# Reading a minibinder interface, swap by swap

The surface our binder covers is mostly helical, a spread of leucine, alanine and aromatic side chains dotted with charges. It belongs to a winged helix-turn-helix transcriptional regulator from Alphaproteobacteria, and the 73-residue minibinder meets it mainly through its own second and third helices. All structures and binding effects here are computed, not measured.

Target sequence: MMEAEIFKALADPTRRAIFEKLADGRMNASSLRDGMDISQPAMSQHLAVLCQAKLVRQERQGRFVNYEVDPDGLALIAGWLAKYRAYWPARIDALKTLLKDMDQ

Starting binder: MSKFLKSLSKEEKKELLKDLEEFDENFDEFMKFAEYLRKNKGKSLSKEDEKKAKKVTRQIIKIAKFMKEFLEE

Backbone model:
């Protein structure tokens, strides 16, 4: 399932951080690694997973490869979120209750 | 409560709540924008639409954290 693939791709905190960095603009793999303390092969593996899930796409600019958010992935996520829209209020309320208990 | 929610700090939970509420308030606008993206597949986005796409992307990442709980329960 396409929705399950997107979810699996974003389950990893490193991949979420990469995706968030790319939301600010296209970047190459070296720039993405800056401040992330992961190896180049690990970054390449993360980017491959994100590309396979259609969340990220490659864009070649001359001899350099840049990565950017893929709008097709956004559309797929929107369809998935629409399926679960009815559950949102209850989950928001549960989180509010949890935070209230923590404020004691 | 999911392992994901338990792994978040109090401050992270507050931030997530704020982002979920913002997304919930703007859900209809988000869905209209997503439909716009679908209808204009392959076309260049305006600079204003690129800004909107970036904002939506960040909101989706934050929602995905919470929605993981729904899928793994």
């Amino acid at each position: 399932m396409m929705e399950a693939e997107i979810f699996k791709a974003l389950a990893d905190p490193t991949r979420r951080a990469i995706f968030e960095k790319l939301a600010d603009g296209r970047m190459n793999a070296s720039s993405l690694r800056d401040g992330m303390d992961i190896s180049q092969p690990a970054m390449s593996q993360h980017l491959a997973v994100l590309c396979q899930a259609k969340l990220v796409r490659q864009e070649r600019q001359g001899r350099f490869v840049n990565y950017e958010v893929d709008p097709d992935g956004l559309a797929l996520i929107a369809g998935w979120l629409a399926k679960y829209r009815a559950y949102w209020p209850a989950r928001i309320d549960a989180l509010k209750t949890l935070l209230k208990d923590m404020d004691q | 409560m999911s392992k994901f929610l338990k792994s978040l700090s109090k401050e992270e939970k507050k931030e997530l709540l704020k982002d979920l509420e913002e997304f919930d308030e703007n859900f209809d606008e988000f869905m209209k924008f997503a439909e716009y993206l679908r209808k204009n597949k392959g076309k260049s986005l305006s600079k204003e639409d690129e800004k909107k796409a970036k904002k939506v992307t960040r909101q989706i990442i934050k929602i995905a954290k919470f929605m993981k709980e729904f899928l793994e329960e």

Each trial makes one or more swaps in the running best, initially the starting binder, and is judged against it.

## 1. A34V and M67L

Binder A34 only grazes target A75 and A78, while binder M67 rests on target W80. Is predicted binding preserved, improved or reduced after A34V and M67L?

Greatly improved, and both swaps carry forward. V34 settles against target L74 and A75, and L67 touches target W80, W88 and R91. Fuller hydrophobic packing is the likely reason, though this trial cannot divide the credit.

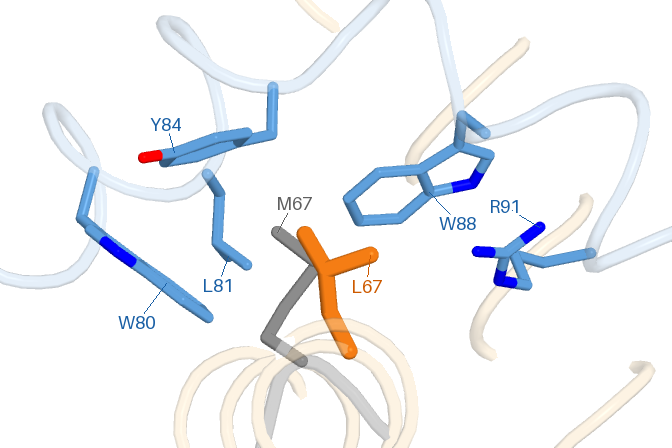
M67L among target W80, L81, Y84, W88 and R91, with the old side chain gray, the new one orange and target residues blue. Here and below, any dashes link polar atoms that lie close in one sampled model; some don't hold up in repeat predictions, and the text doesn't count them.

## 2. L37V and K54M

Binder L37 lies against target P71, and binder K54 against target D24. Should the pairing of L37V and K54M be avoided?

Yes, predicted binding drops sharply, and the running best stands. The binder cannot be placed reliably, so there are no new contacts to read. A shorter side chain at 37, or a lost positive charge beside an acid, could be responsible.

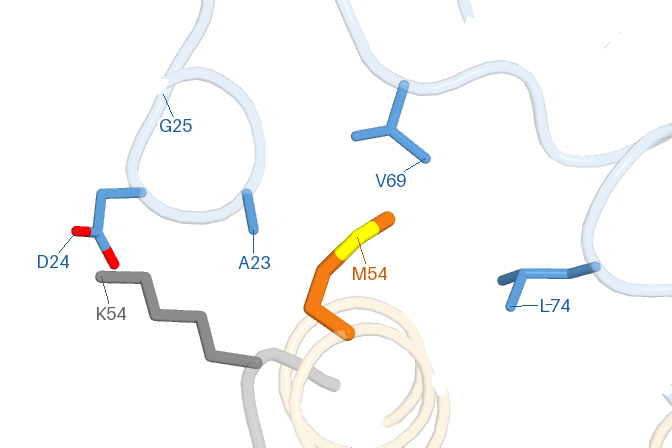
K54M with target A23, D24, G25, V69 and L74.

## 3. F70D

The ring of binder F70 leans on target R91. True or false: F70D strengthens predicted binding?

True, and the swap joins the running best. D70 stays against target R91 and adds a salt bridge to it. An opposite charge probably suits this arginine better than an aromatic face does.

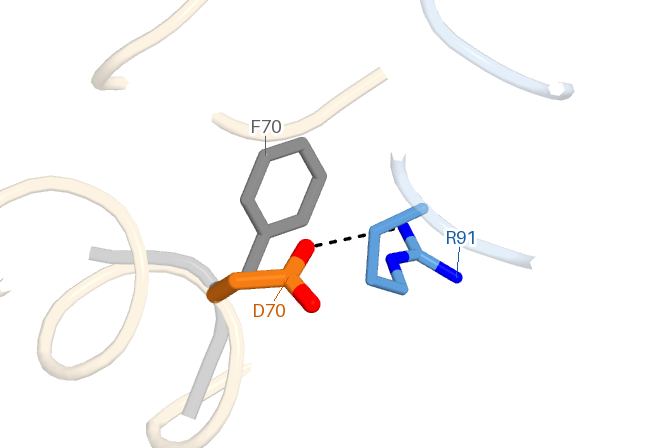
F70D beside target R91.

## 4. L20W

Binder L20 sits against target W88 and I92. Frankly, is L20W bad news for binding?

No, the prediction is neutral, and the running best keeps leucine. W20 holds both contacts and reaches target R91, but binder F23, I63 and L67 each lose a contact while other residues gain some. The larger ring seems to redistribute packing without improving it.

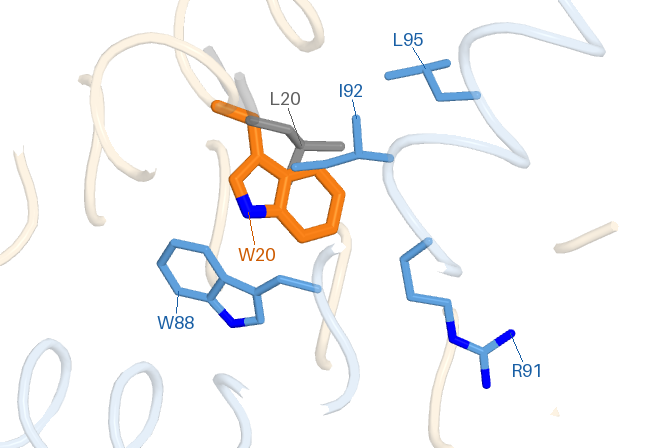
L20W near target W88, R91, I92 and L95.

## 5. F27Y

Binder F27 rests on target A82 and R85. Does F27Y preserve, improve or reduce binding?

It reduces predicted binding, so phenylalanine stays. Y27 touches the same residues, while binder K68 loses contact with target W80. The contacts offer no clear explanation, though the added hydroxyl may be costly to bury.

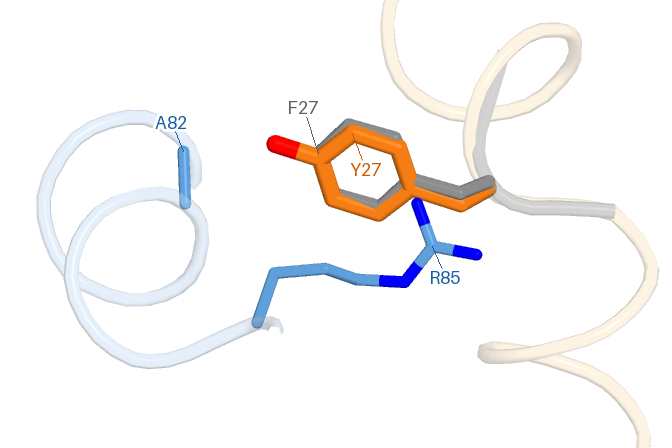
F27Y beside target A82 and R85.

## 6. K54R

Binder K54 touches target D24 and hydrogen-bonds to its backbone. Should K54R be avoided?

Not necessarily; it is computed to be neutral, and the running best is unchanged. R54 lies against target A23 and D24 without that hydrogen bond. With the charge conserved, the added contact may offset the lost bond.

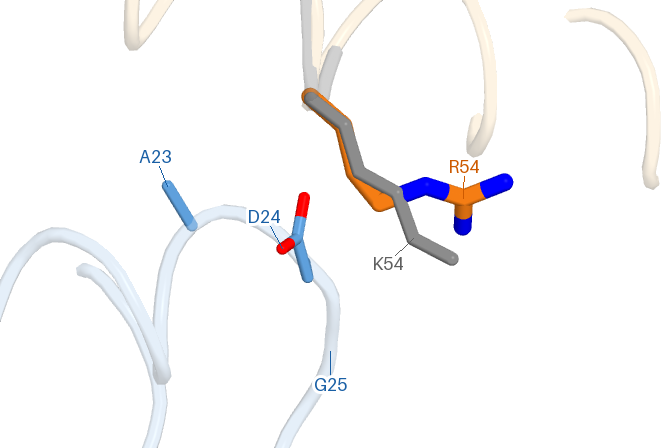
K54R next to target A23, D24 and G25.

## 7. K65M

Binder K65 sits close to target R16, another positive residue. K65M strengthens binding: true or false?

True, modelled binding improves, and the swap is kept. M65 nestles against target F7 and L10. Methionine is long and flexible like lysine but uncharged, so it plausibly relieves repulsion while covering a hydrophobic patch.

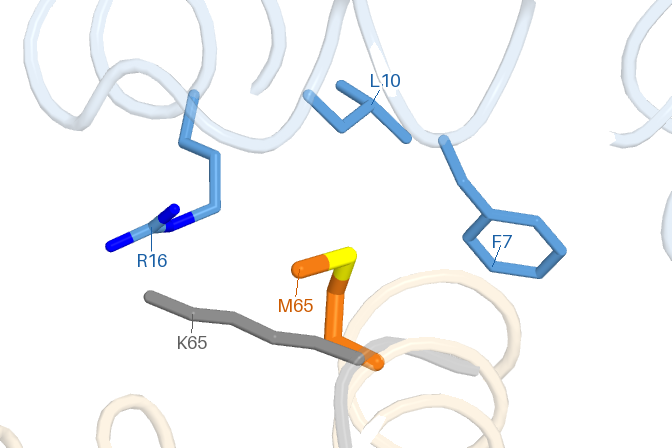
K65M among target F7, L10 and R16.

## 8. L17F, F27S and K68E

Binder L17 touches target L95, K96 and L99; binder F27 now touches target L81, A82, R85 and W88; and binder K68 meets target F7 and W80. Are L17F, F27S and K68E together bad news?

Yes, predicted binding suffers, and none is kept. F17 and E68 retain their partners, but S27 has no lasting contact with the target. Losing that ring is the likeliest cause, although the other swaps may contribute.

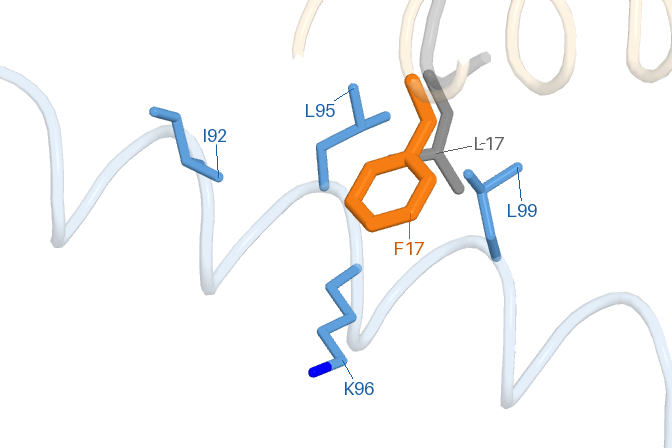
L17F near target I92, L95, K96 and L99.

## 9. K13I

Binder K13 lies along target L98 and L99. Is binding preserved, improved or reduced following K13I?

Preserved in the prediction, so the running best stays. I13 keeps both contacts and adds target M102, with mixed changes elsewhere. Lysine's carbon chain may already supply much of the nonpolar surface these leucines need.

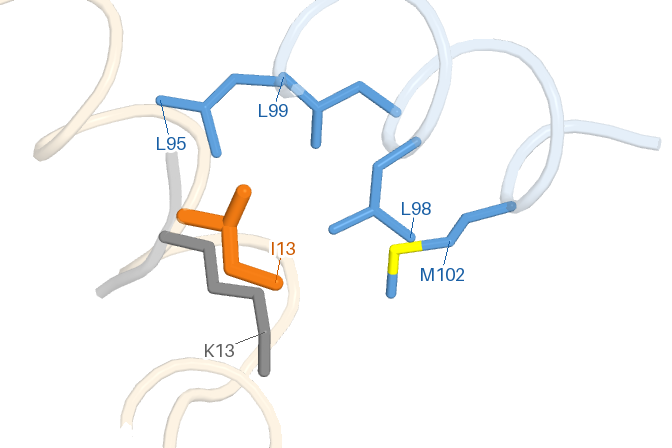
K13I alongside target L95, L98, L99 and M102.

## 10. L20I and R58K

Binder L20 contacts target W88 and I92. Binder R58 forms a salt bridge with target D24 and a hydrogen bond to the backbone of target E20. Should we avoid L20I with R58K?

Not necessarily; expected binding is about the same, and neither is adopted. I20 keeps leucine's partners, while K58 loses the hydrogen bond, retains the bridge and touches target A23. Both swaps appear to conserve the chemistry that matters.

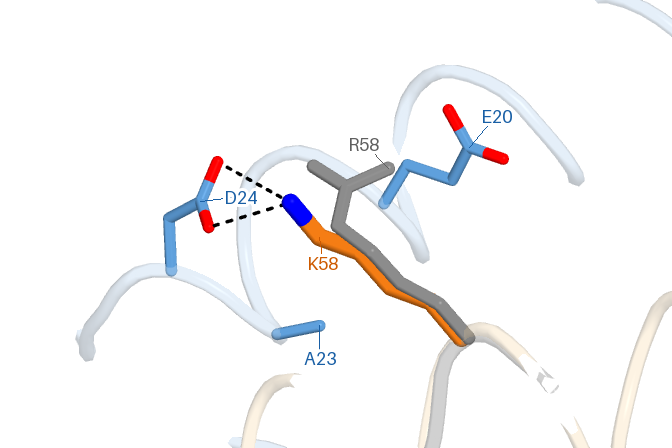
R58K near target E20, A23 and D24.

## 11. R38I

Binder R38 rests against target A75. Is it true or false that R38I strengthens binding?

False; predicted binding weakens, and arginine stays. I38 touches target P71 as well as A75, but binder V34 loses target L74. The branched side chain may disturb its neighbor one helical turn away, or the positive charge may have been useful near target D72.

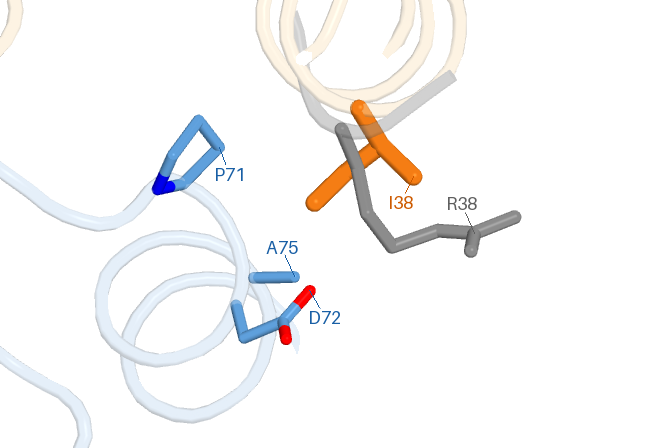
R38I beside target P71, D72 and A75.

## 12. K41Y and R58Y

Binder K41, in a loop, forms salt bridges with target D70 and D72 and touches target P71 and the like-charged R57. Binder R58 holds target D24 and the backbone of target E20. Do K41Y and R58Y spell trouble?

Yes, computed binding falls, and both are dropped. The binder shifts, placing Y41 on target D72, A75 and L76, and Y58 on target L10, R16, F19 and E20. The new packing apparently cannot replace the salt bridges lost at these positions.

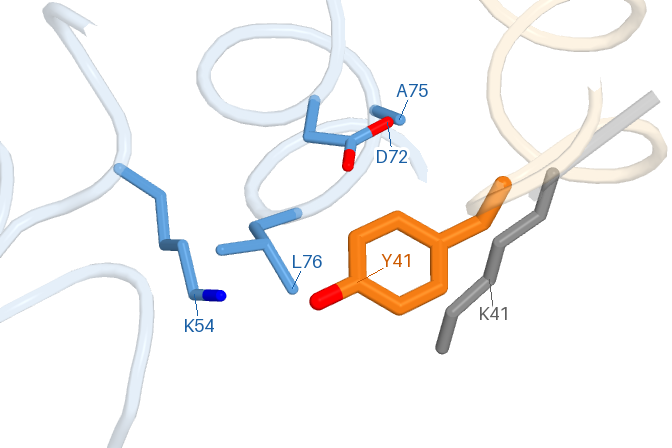
K41Y with target K54, D72, A75 and L76, the old binder laid onto the new pose.

## 13. L67M

Binder L67 touches target W80, W88 and R91. Does L67M, restoring the starting residue, preserve, improve or reduce binding?

Predicted binding is preserved, and leucine remains in the running best. M67 keeps those partners and adds target L81 and Y87. Either hydrophobic side chain seems to serve, which suggests that A34V drove the gain in trial 1, though the binder has changed since then.

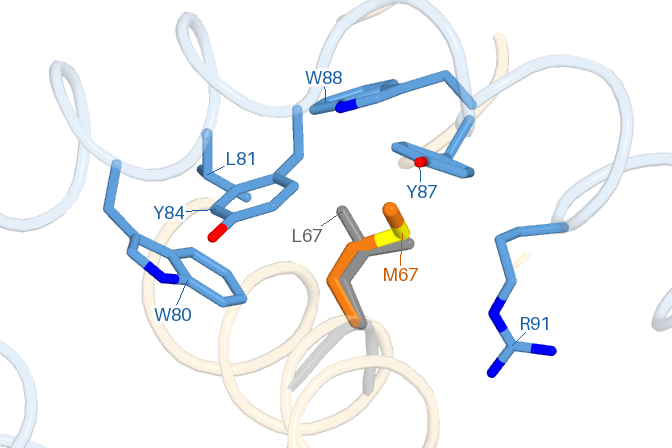
L67M among target W80, L81, Y84, Y87, W88 and R91.

## 14. F27E and K68G

Binder F27 lies against target L81, A82, R85 and W88, and binder K68 against target F7 and W80. Is F27E with K68G a combination to avoid?

Yes, modelled binding drops, and the running best stands. E27 touches target A82 and forms a salt bridge with target R85 but loses the other partners, while G68 hardly reaches the target. The bridge probably cannot repay the lost packing, and glycine may also loosen the helix.

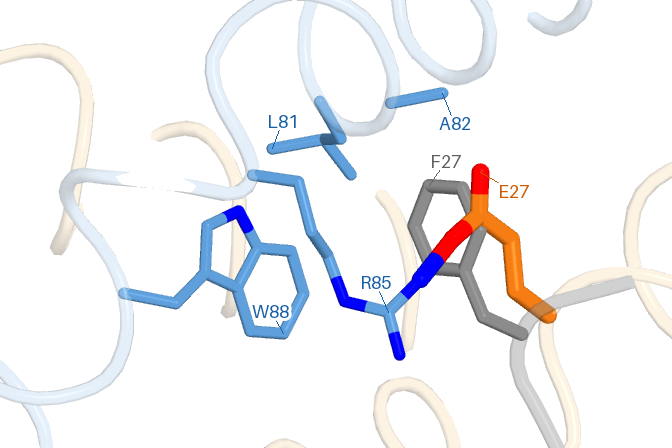
F27E near target L81, A82, R85 and W88.

## 15. I63V and F66Y

Binder I63 meets target L81 and W88, and binder F66 leans on target R91. True or false: I63V with F66Y strengthens binding?

False; predicted binding is essentially unchanged, and the pair is set aside. V63 keeps the same partners, while Y66 adds a hydrogen bond to the backbone of target R91. Both swaps may be neutral, or their effects may cancel.

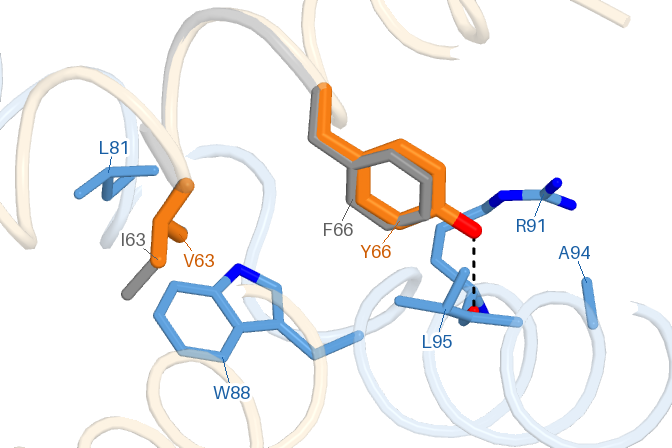
F66Y and I63V with target L81, W88, R91, A94 and L95.

## 16. I60Y

Binder I60 sits against target I77, A78 and L81. Honestly, is I60Y bad news for binding?

Yes, binding is predicted to suffer, so isoleucine stays. Y60 touches the same residues, but binder L5 loses target L95 and L98. The local contacts do not explain the drop; perhaps the bulky ring nudges the helices out of position.

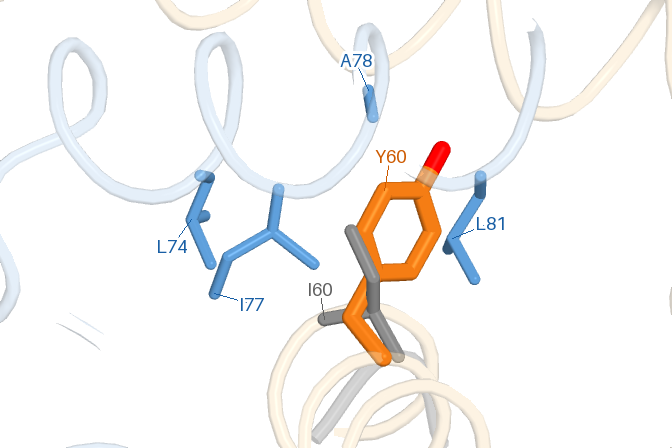
I60Y among target L74, I77, A78 and L81.

## 17. M31A, I61L and F66Y

Binder M31 touches target A78, binder I61 touches target L10 and F19, and binder F66 touches target R91. After M31A, I61L and F66Y, is binding preserved, improved or reduced?

Improved in the prediction, and all three enter the running best. A31 makes no consistent contact, L61 adds target E20, and Y66 again hydrogen-bonds to the backbone of target R91. F66Y brought no gain alongside I63V, so a better fit from the other swaps is plausible, but none is tested alone.

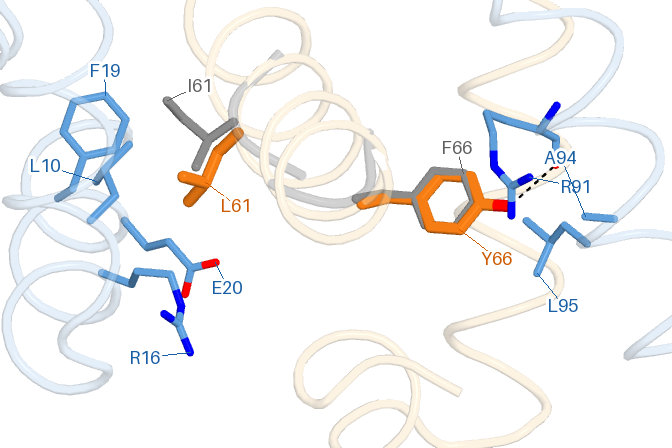
I61L and F66Y with target L10, R16, F19, E20 and R91.

## 18. K62R

Binder K62 has no settled contact with the target. Should K62R be avoided?

Not necessarily; its computed effect is neutral, and the running best keeps lysine. R62 just brushes target E20, which gains a salt bridge with binder R58. Position 62 is probably too peripheral for an exchange of positive residues to matter much.

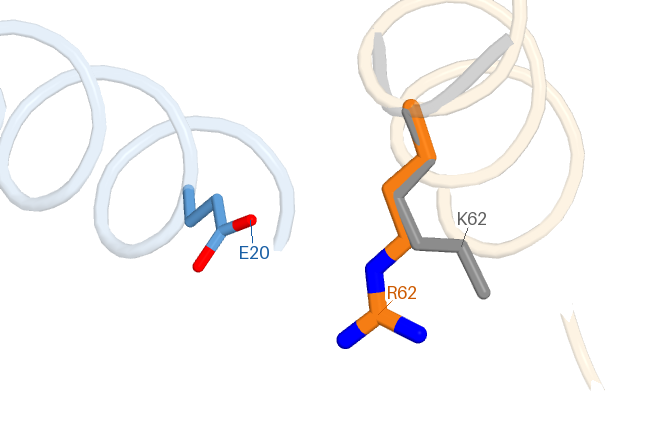
K62R near target E20.

## What this target wants from a binder

The overall best comes from trial 17 and carries M31A, A34V, I61L, K65M, F66Y, M67L and F70D. It is predicted to bind far better than the start, with a confidently modelled interface.

Final binder: MSKFLKSLSKEEKKELLKDLEEFDENFDEFAKFVEYLRKNKGKSLSKEDEKKAKKVTRQILKIAMYLKEDLEE

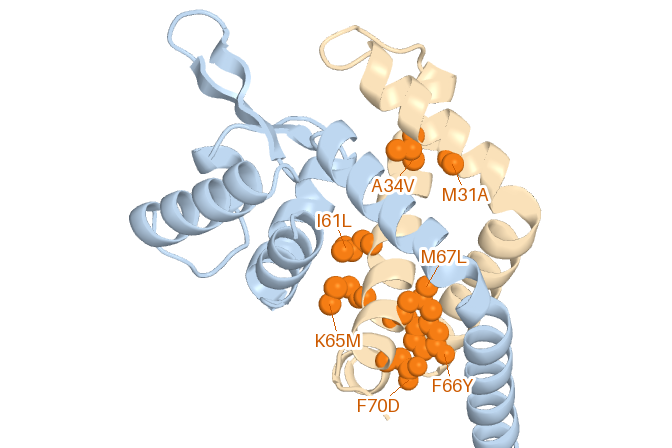
The whole final complex, with the target pale blue, the binder pale orange and side chains that differ from the start as orange spheres.

The predictions favor a hydrophobic center of well-fitted side chains. That means phenylalanine at binder position 27 against target L81, A82, R85 and W88, valine at 34 against target L74 and A75, and isoleucine at 60 against target I77. Binder position 65 does better with methionine than lysine near target L10 and R16, and 67 accepts leucine or methionine against target W80 and W88. Binder L17, L20, L61 and I63 extend this nonpolar face, with position 20 tolerating several hydrophobic shapes.

Around that center, the predictions favor complementary charges: binder D70 facing target R91, binder K41 facing target D70 and D72, and lysine or arginine at binder positions 54 and 58 near target D24. Of these, only the charge at binder position 70 has its benefit isolated.

They disfavor tyrosine at binder positions 27 and 60 and isoleucine at 38. They also disfavor the combinations that remove the ring at 27 or the positive charges at 41 and 58, and especially L37V with K54M. Extra contacts alone often leave predicted binding no better, so ask of each swap what it gives up as well as what it adds.